Sequence changes in a minibinder against RecO

The target is the DNA repair protein RecO from Eubacteriales.

Target sequence: MREEIQVTGIILYATLVKEYDKRLVILTKERGKITVFANGARKAVSQLRAASQSFVMGTFTVFPGRDSYTLVKAEVREYFSGLPLDMEKLCYASYVCEFMSYYTREGCYCVNELNLLYVTLKALEQGTVDNQLIRYAFEVRLMDIEGQGIHAYTCVRCNKKELKYFNAKAGGLLCEACGKELKLTRTVSETLIYTLQYIQSADLTKLYAFQLSEEAMAELKYVADRFREAYVDREFKSLEILSSL

Starting binder sequence: MKVREVGGKIVITLEYRGEESDLVITKDQEKSYVTRLAKFYDTGEDDNMEKAFKILKLFRPGLETMVLD

All structures and binding effects here are predicted from computer models, not measured.

Applied to the starting binder, our first template, Y33I+P61W+T65L is predicted to strongly disfavor binding. In the template, Tyr33 on helix 1 hydrogen-bonds to the backbone of target Pro84 and rests against Met87. On binder helix 2, Pro61 has no stable partner, while Thr65 lies against target Ala14, Thr15 and Leu16 and makes a backbone hydrogen bond to Lys22. Isoleucine cannot supply tyrosine's hydrogen bond, but the variant has no reliable bound model, and no single change can be blamed.

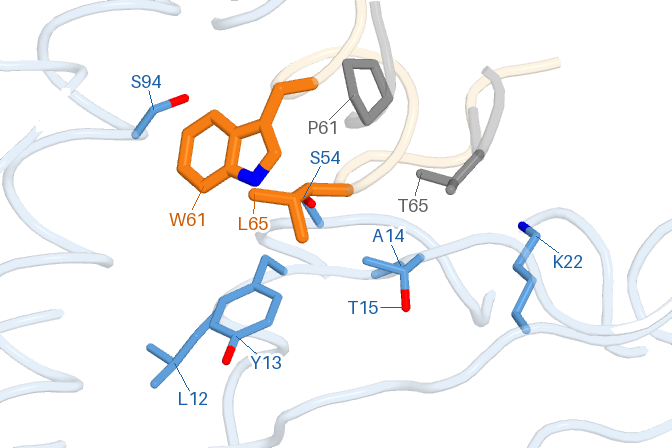
T65L and P61W, overlaid on the template's pose near target Ala14, Thr15 and Lys22, with old side chains gray, new ones orange and target residues blue. Only one of the repeated predictions is pictured each time, with dashes for its possible hydrogen bonds; only those that persist from model to model count as bonds in the text.

Q29R+I55L+L58R, when placed in the template, shifts predicted binding sharply for the worse. Binder Gln29 originally hydrogen-bonds to the backbone of target Pro84 and touches Leu85. On helix 2, binder Ile55 and Leu58 both meet target Ile241, and the former also reaches Met87. The variant cannot be placed with confidence. A charged arginine may suit this nonpolar surface poorly, though its effect is not isolated.

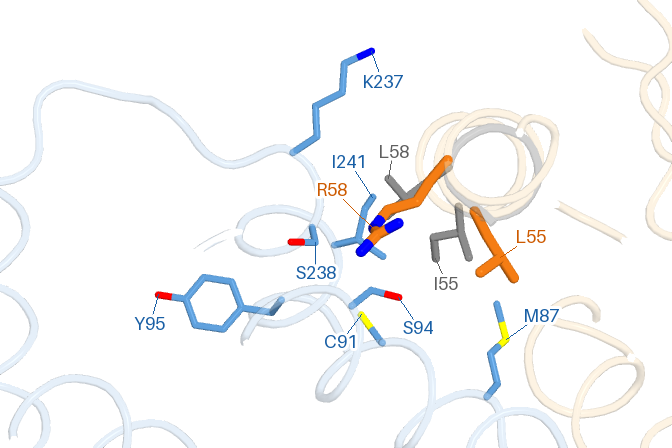
L58R and I55L, overlaid on the template's pose near target Met87, Lys237 and Ile241.

Following E64L, predicted binding is greatly reduced. Binder Glu64, on helix 2, only grazes target Leu16, and the leucine variant has no dependable pose. So little contact does not explain so large a loss.

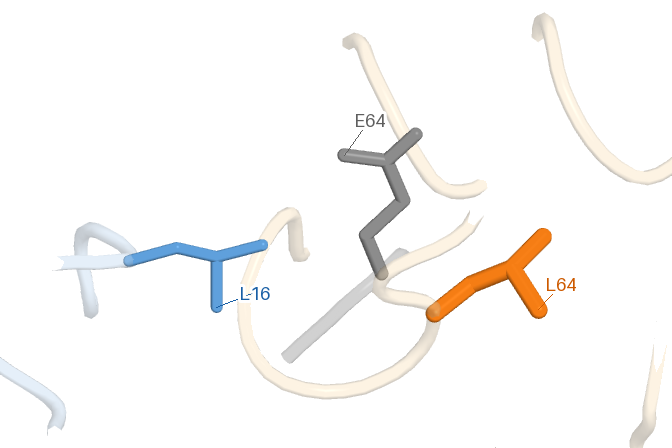
E64L beside target Leu16.

Applied to the template, D28N is expected to weigh heavily against binding. Binder Asp28, on helix 1, makes only glancing contact with target Leu85. Asparagine keeps its approximate shape and removes its charge, yet the binder's placement becomes uncertain. Again, the contacts offer no reason.

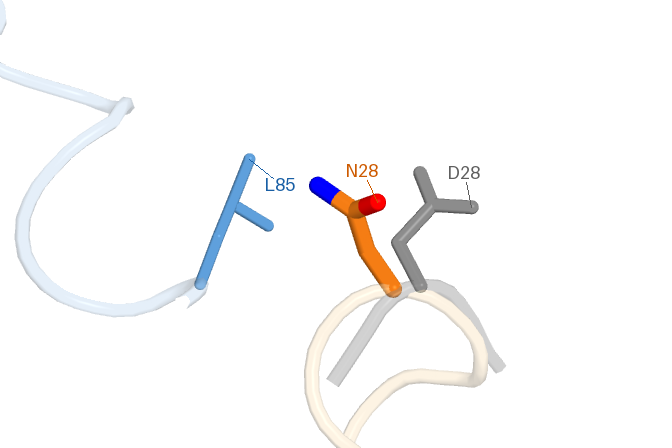
D28N, overlaid on the template's pose beside target Leu85.

R36S, when placed in the template, unfavorably shifts modelled binding. Binder Arg36, on helix 1, lies along target Met87 and Glu88 and forms a salt bridge with the latter. Serine is short and uncharged, so losing that pairing is a plausible cost, although the new contacts cannot be reliably assigned.

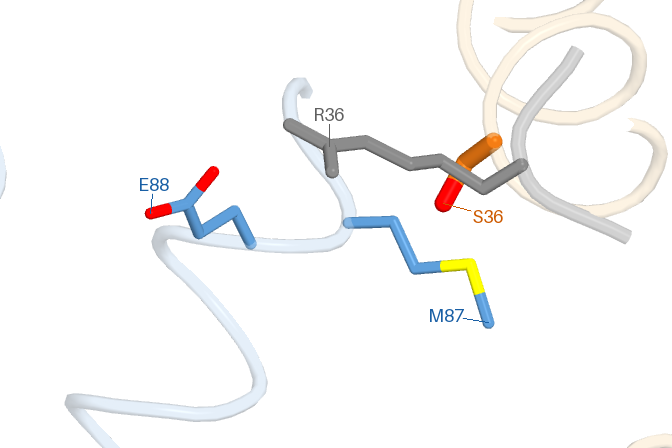
R36S, overlaid on the template's pose near target Met87 and Glu88.

Following S32F, computed binding falls steeply. Binder Ser32, on helix 1, hydrogen-bonds to target Asp86 and to the backbone of Met87. No trustworthy pose emerges for the variant, but phenylalanine lacks a hydroxyl and is probably too bulky for this close polar contact.

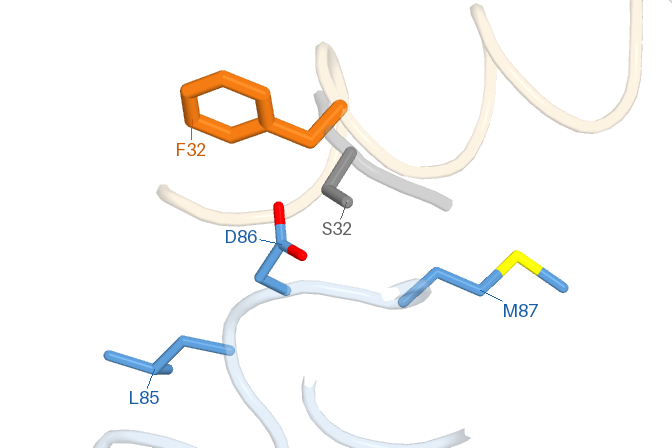
S32F, overlaid on the template's pose near target Leu85, Asp86 and Met87.

Applied to the template, L58F is predicted to strongly favor binding. Where binder Leu58 meets only target Ile241, Phe58 also reaches target Lys237 and Ser238. Elsewhere, binder Tyr33 gains contact with target Asp86. The broad, uncharged ring appears to cover this helical part of RecO more fully than leucine does. This variant becomes the template.

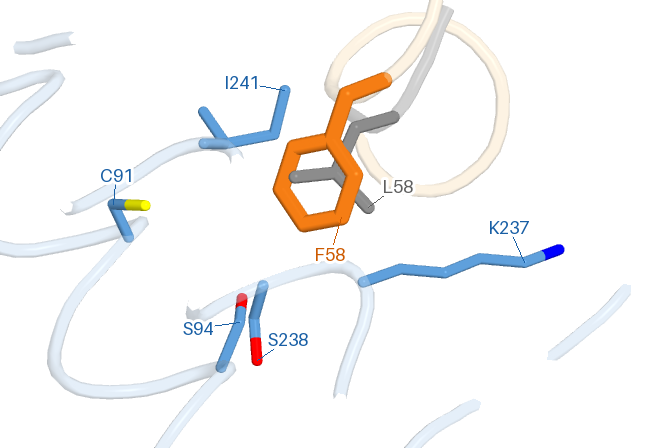
L58F among target Cys91, Ser94, Lys237, Ser238 and Ile241.

R36L, when placed in the new template, shifts predicted binding unfavorably. Binder Leu36 keeps contact with target Met87 and adds Leu245, but gives up the salt bridge to Glu88. Binder Phe40 also picks up target Leu245, while binder Tyr33 loses target Asp86. Taken with R36S, this suggests that the charge pair matters more than the added nonpolar contact. Arg36 stays.

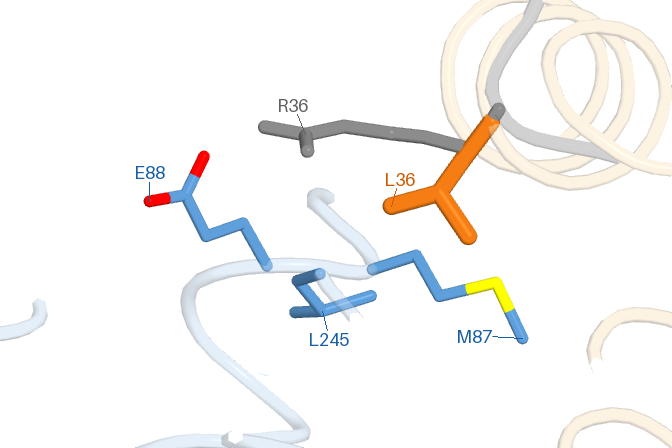
R36L near target Met87, Glu88 and Leu245.

Following D28G+Y33F+F58Y, modelled binding is much reduced. On the binder, Gly28 removes a side chain bordering target Leu85 and may loosen helix 1. Phe33 lacks the hydroxyl for bonding to the backbone of target Pro84, and binder Tyr58 adds a hydroxyl to the ring facing target Lys237, Ser238 and Ile241. Any of these could contribute, and the bound model is too uncertain to separate them.

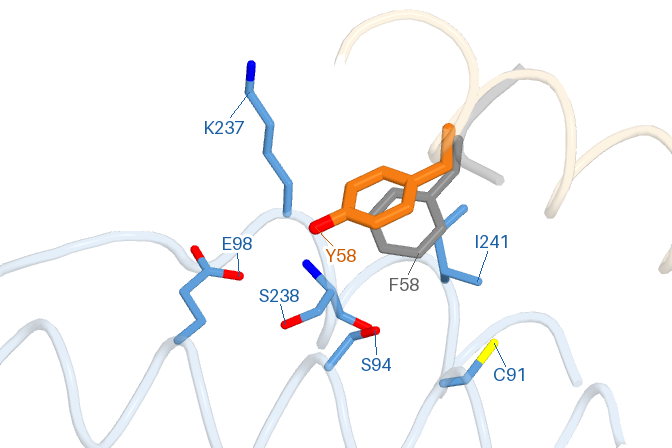
F58Y near target Ser94, Glu98, Lys237, Ser238 and Ile241.

Applied to the template, D28K favors binding in the prediction. Binder Lys28 merely brushes target Leu85, as aspartate does, while a packing contact with target Gln53 passes from binder Val67 to Met66. These contacts do not account for the gain. Nor does simply removing a negative charge, since D28N does that too. D28K is carried forward.

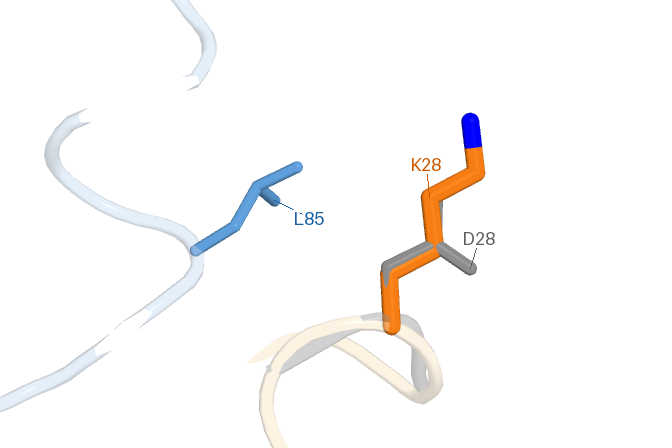
D28K beside target Leu85.

F59V, when placed in this template, shifts computed binding far in the unfavorable direction. Binder Phe59, on helix 2, sits against target Met87, Leu90 and Cys91. The variant has no convincing pose, but with its neighbors unchanged, the smaller valine probably leaves this hydrophobic patch poorly covered.

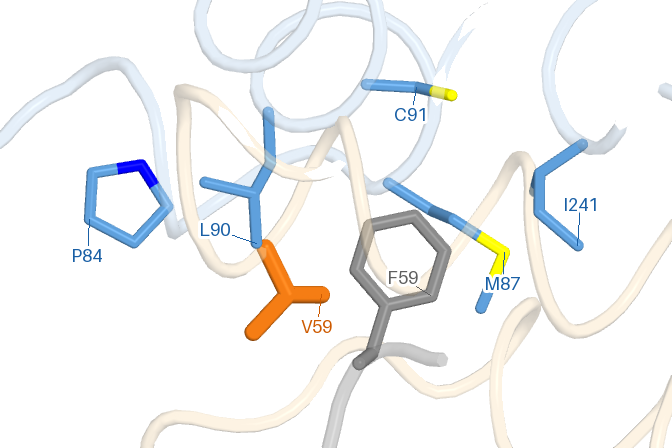
F59V, overlaid on the template's pose near target Met87, Leu90 and Cys91.

Following F40L+F59V+G62I, predicted binding is enhanced. Binder Val59 keeps only target Leu90 from phenylalanine's partners, but binder Ile62, about a helical turn away, now meets that same leucine, where glycine has no lasting contact. Binder Leu40 on helix 1, like Phe40, hardly reaches target Ser244. Other shifts include a new salt bridge from binder Lys54 to target Glu240, contact between binder Ile55 and target Ser244, and the loss of some loop contacts.

Valine at position 59 is thus costly alone but acceptable in this company. Ile62 may replace some of the missing bulk, though no variant separates it from F40L. All three changes enter the template.

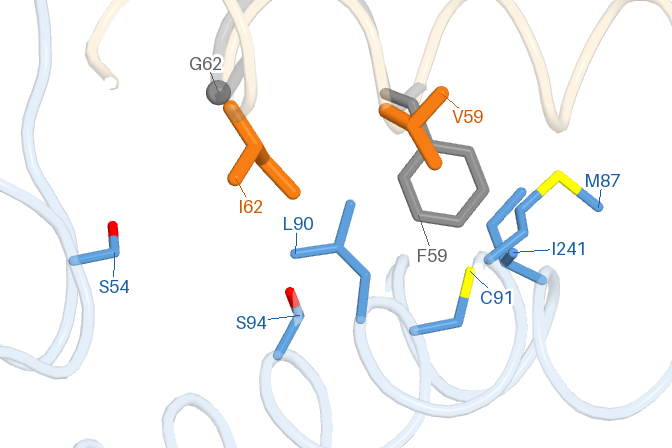
F59V and G62I near target Met87, Leu90, Cys91 and Ser94.

Applied to the template, Q29L+R36D+M66D is predicted to disfavor binding. Binder Leu29 still touches target Leu85 but loses the hydrogen bond to Pro84. Binder Asp36 retains target Met87 but loses the salt bridge to Glu88, which it may repel. In the binder's terminal loop, Asp66 trades methionine's contacts with target Phe55 and Pro84 for a salt bridge to Arg49. Binder Glu64 also pairs with target Lys22, but the new charge pairs apparently do not repay the combined losses.

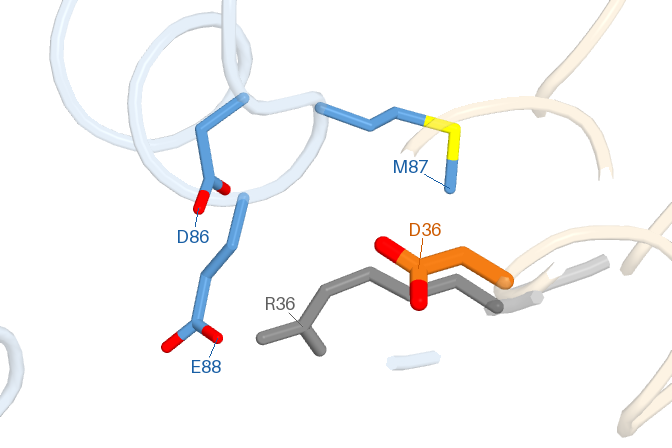
R36D near target Asp86, Met87 and Glu88.

S32A+V59W+D69E, when placed in the template, shifts expected binding strongly for the worse. Binder Ala32 loses serine's hydrogen bonds to target Asp86 and Met87, and binder Glu69 loses a faint contact with target Arg49. Binder Trp59 extends beyond target Leu90 to Met87 and Cys91, yet binder Tyr33, Arg36 and Leu37 all lose some packing. The missing hydroxyl, the large ring or both may unsettle helix 1.

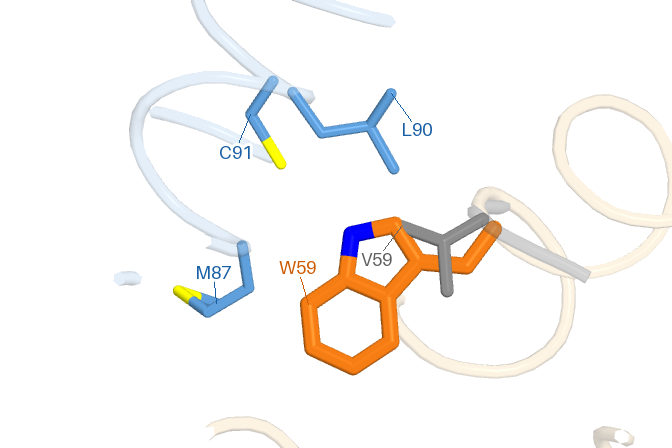
V59W near target Met87, Leu90 and Cys91.

Following D69A, predicted binding is essentially unaltered. Binder Asp69, at the end of the chain, forms a salt bridge with target Arg49 in the starting design but scarcely reaches it in this template. Alanine has no stable partner, and there seems to be little here to lose. The template is kept.

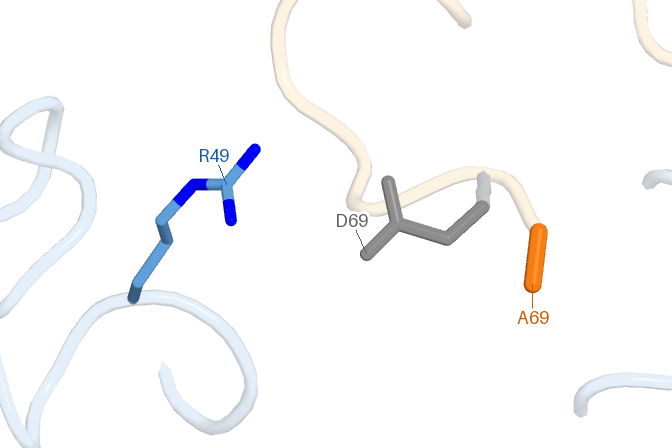
D69A beside target Arg49.

The best design overall carries D28K+F40L+L58F+F59V+G62I. Its interface is modelled with confidence, and its predicted binding is far better than that of the start.

Final binder sequence: MKVREVGGKIVITLEYRGEESDLVITKKQEKSYVTRLAKLYDTGEDDNMEKAFKILKFVRPILETMVLD

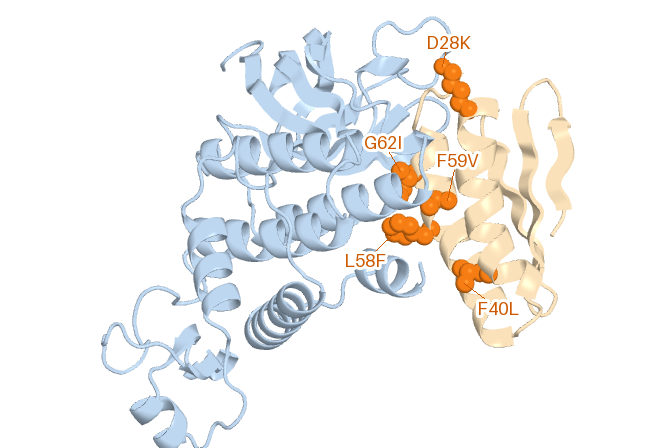
The final complex, with RecO pale blue, the binder pale orange and side chains that differ from the start shown as orange spheres.

Against RecO, the predictions favor a binder that combines specific polar contacts with broad hydrophobic cover. On helix 1, they favor a small hydrogen-bonding serine at position 32, facing target Asp86 and Met87, and a positive arginine at 36, facing target Glu88. Binder Gln29 and Tyr33 bond to the backbone of target Pro84 and look worth keeping, though neither is changed alone. On helix 2, the predictions favor phenylalanine at 58 and nonpolar side chains at 55, 59, 62 and 63, which together cover target Met87, Leu90 and Ile241. Binder Thr65, Met66 and Val67 extend the interface toward target Leu16, Phe55 and Gln53.

The predictions argue against a bulky ring at binder position 32, loss of the positive charge at 36, and shrinking 59 without accompanying changes. Position 69 tolerates alanine. Lysine is preferred at 28, and glutamate over leucine at 64, for reasons the contacts do not reveal, so a residue at the edge of the interface should not be assumed free to change.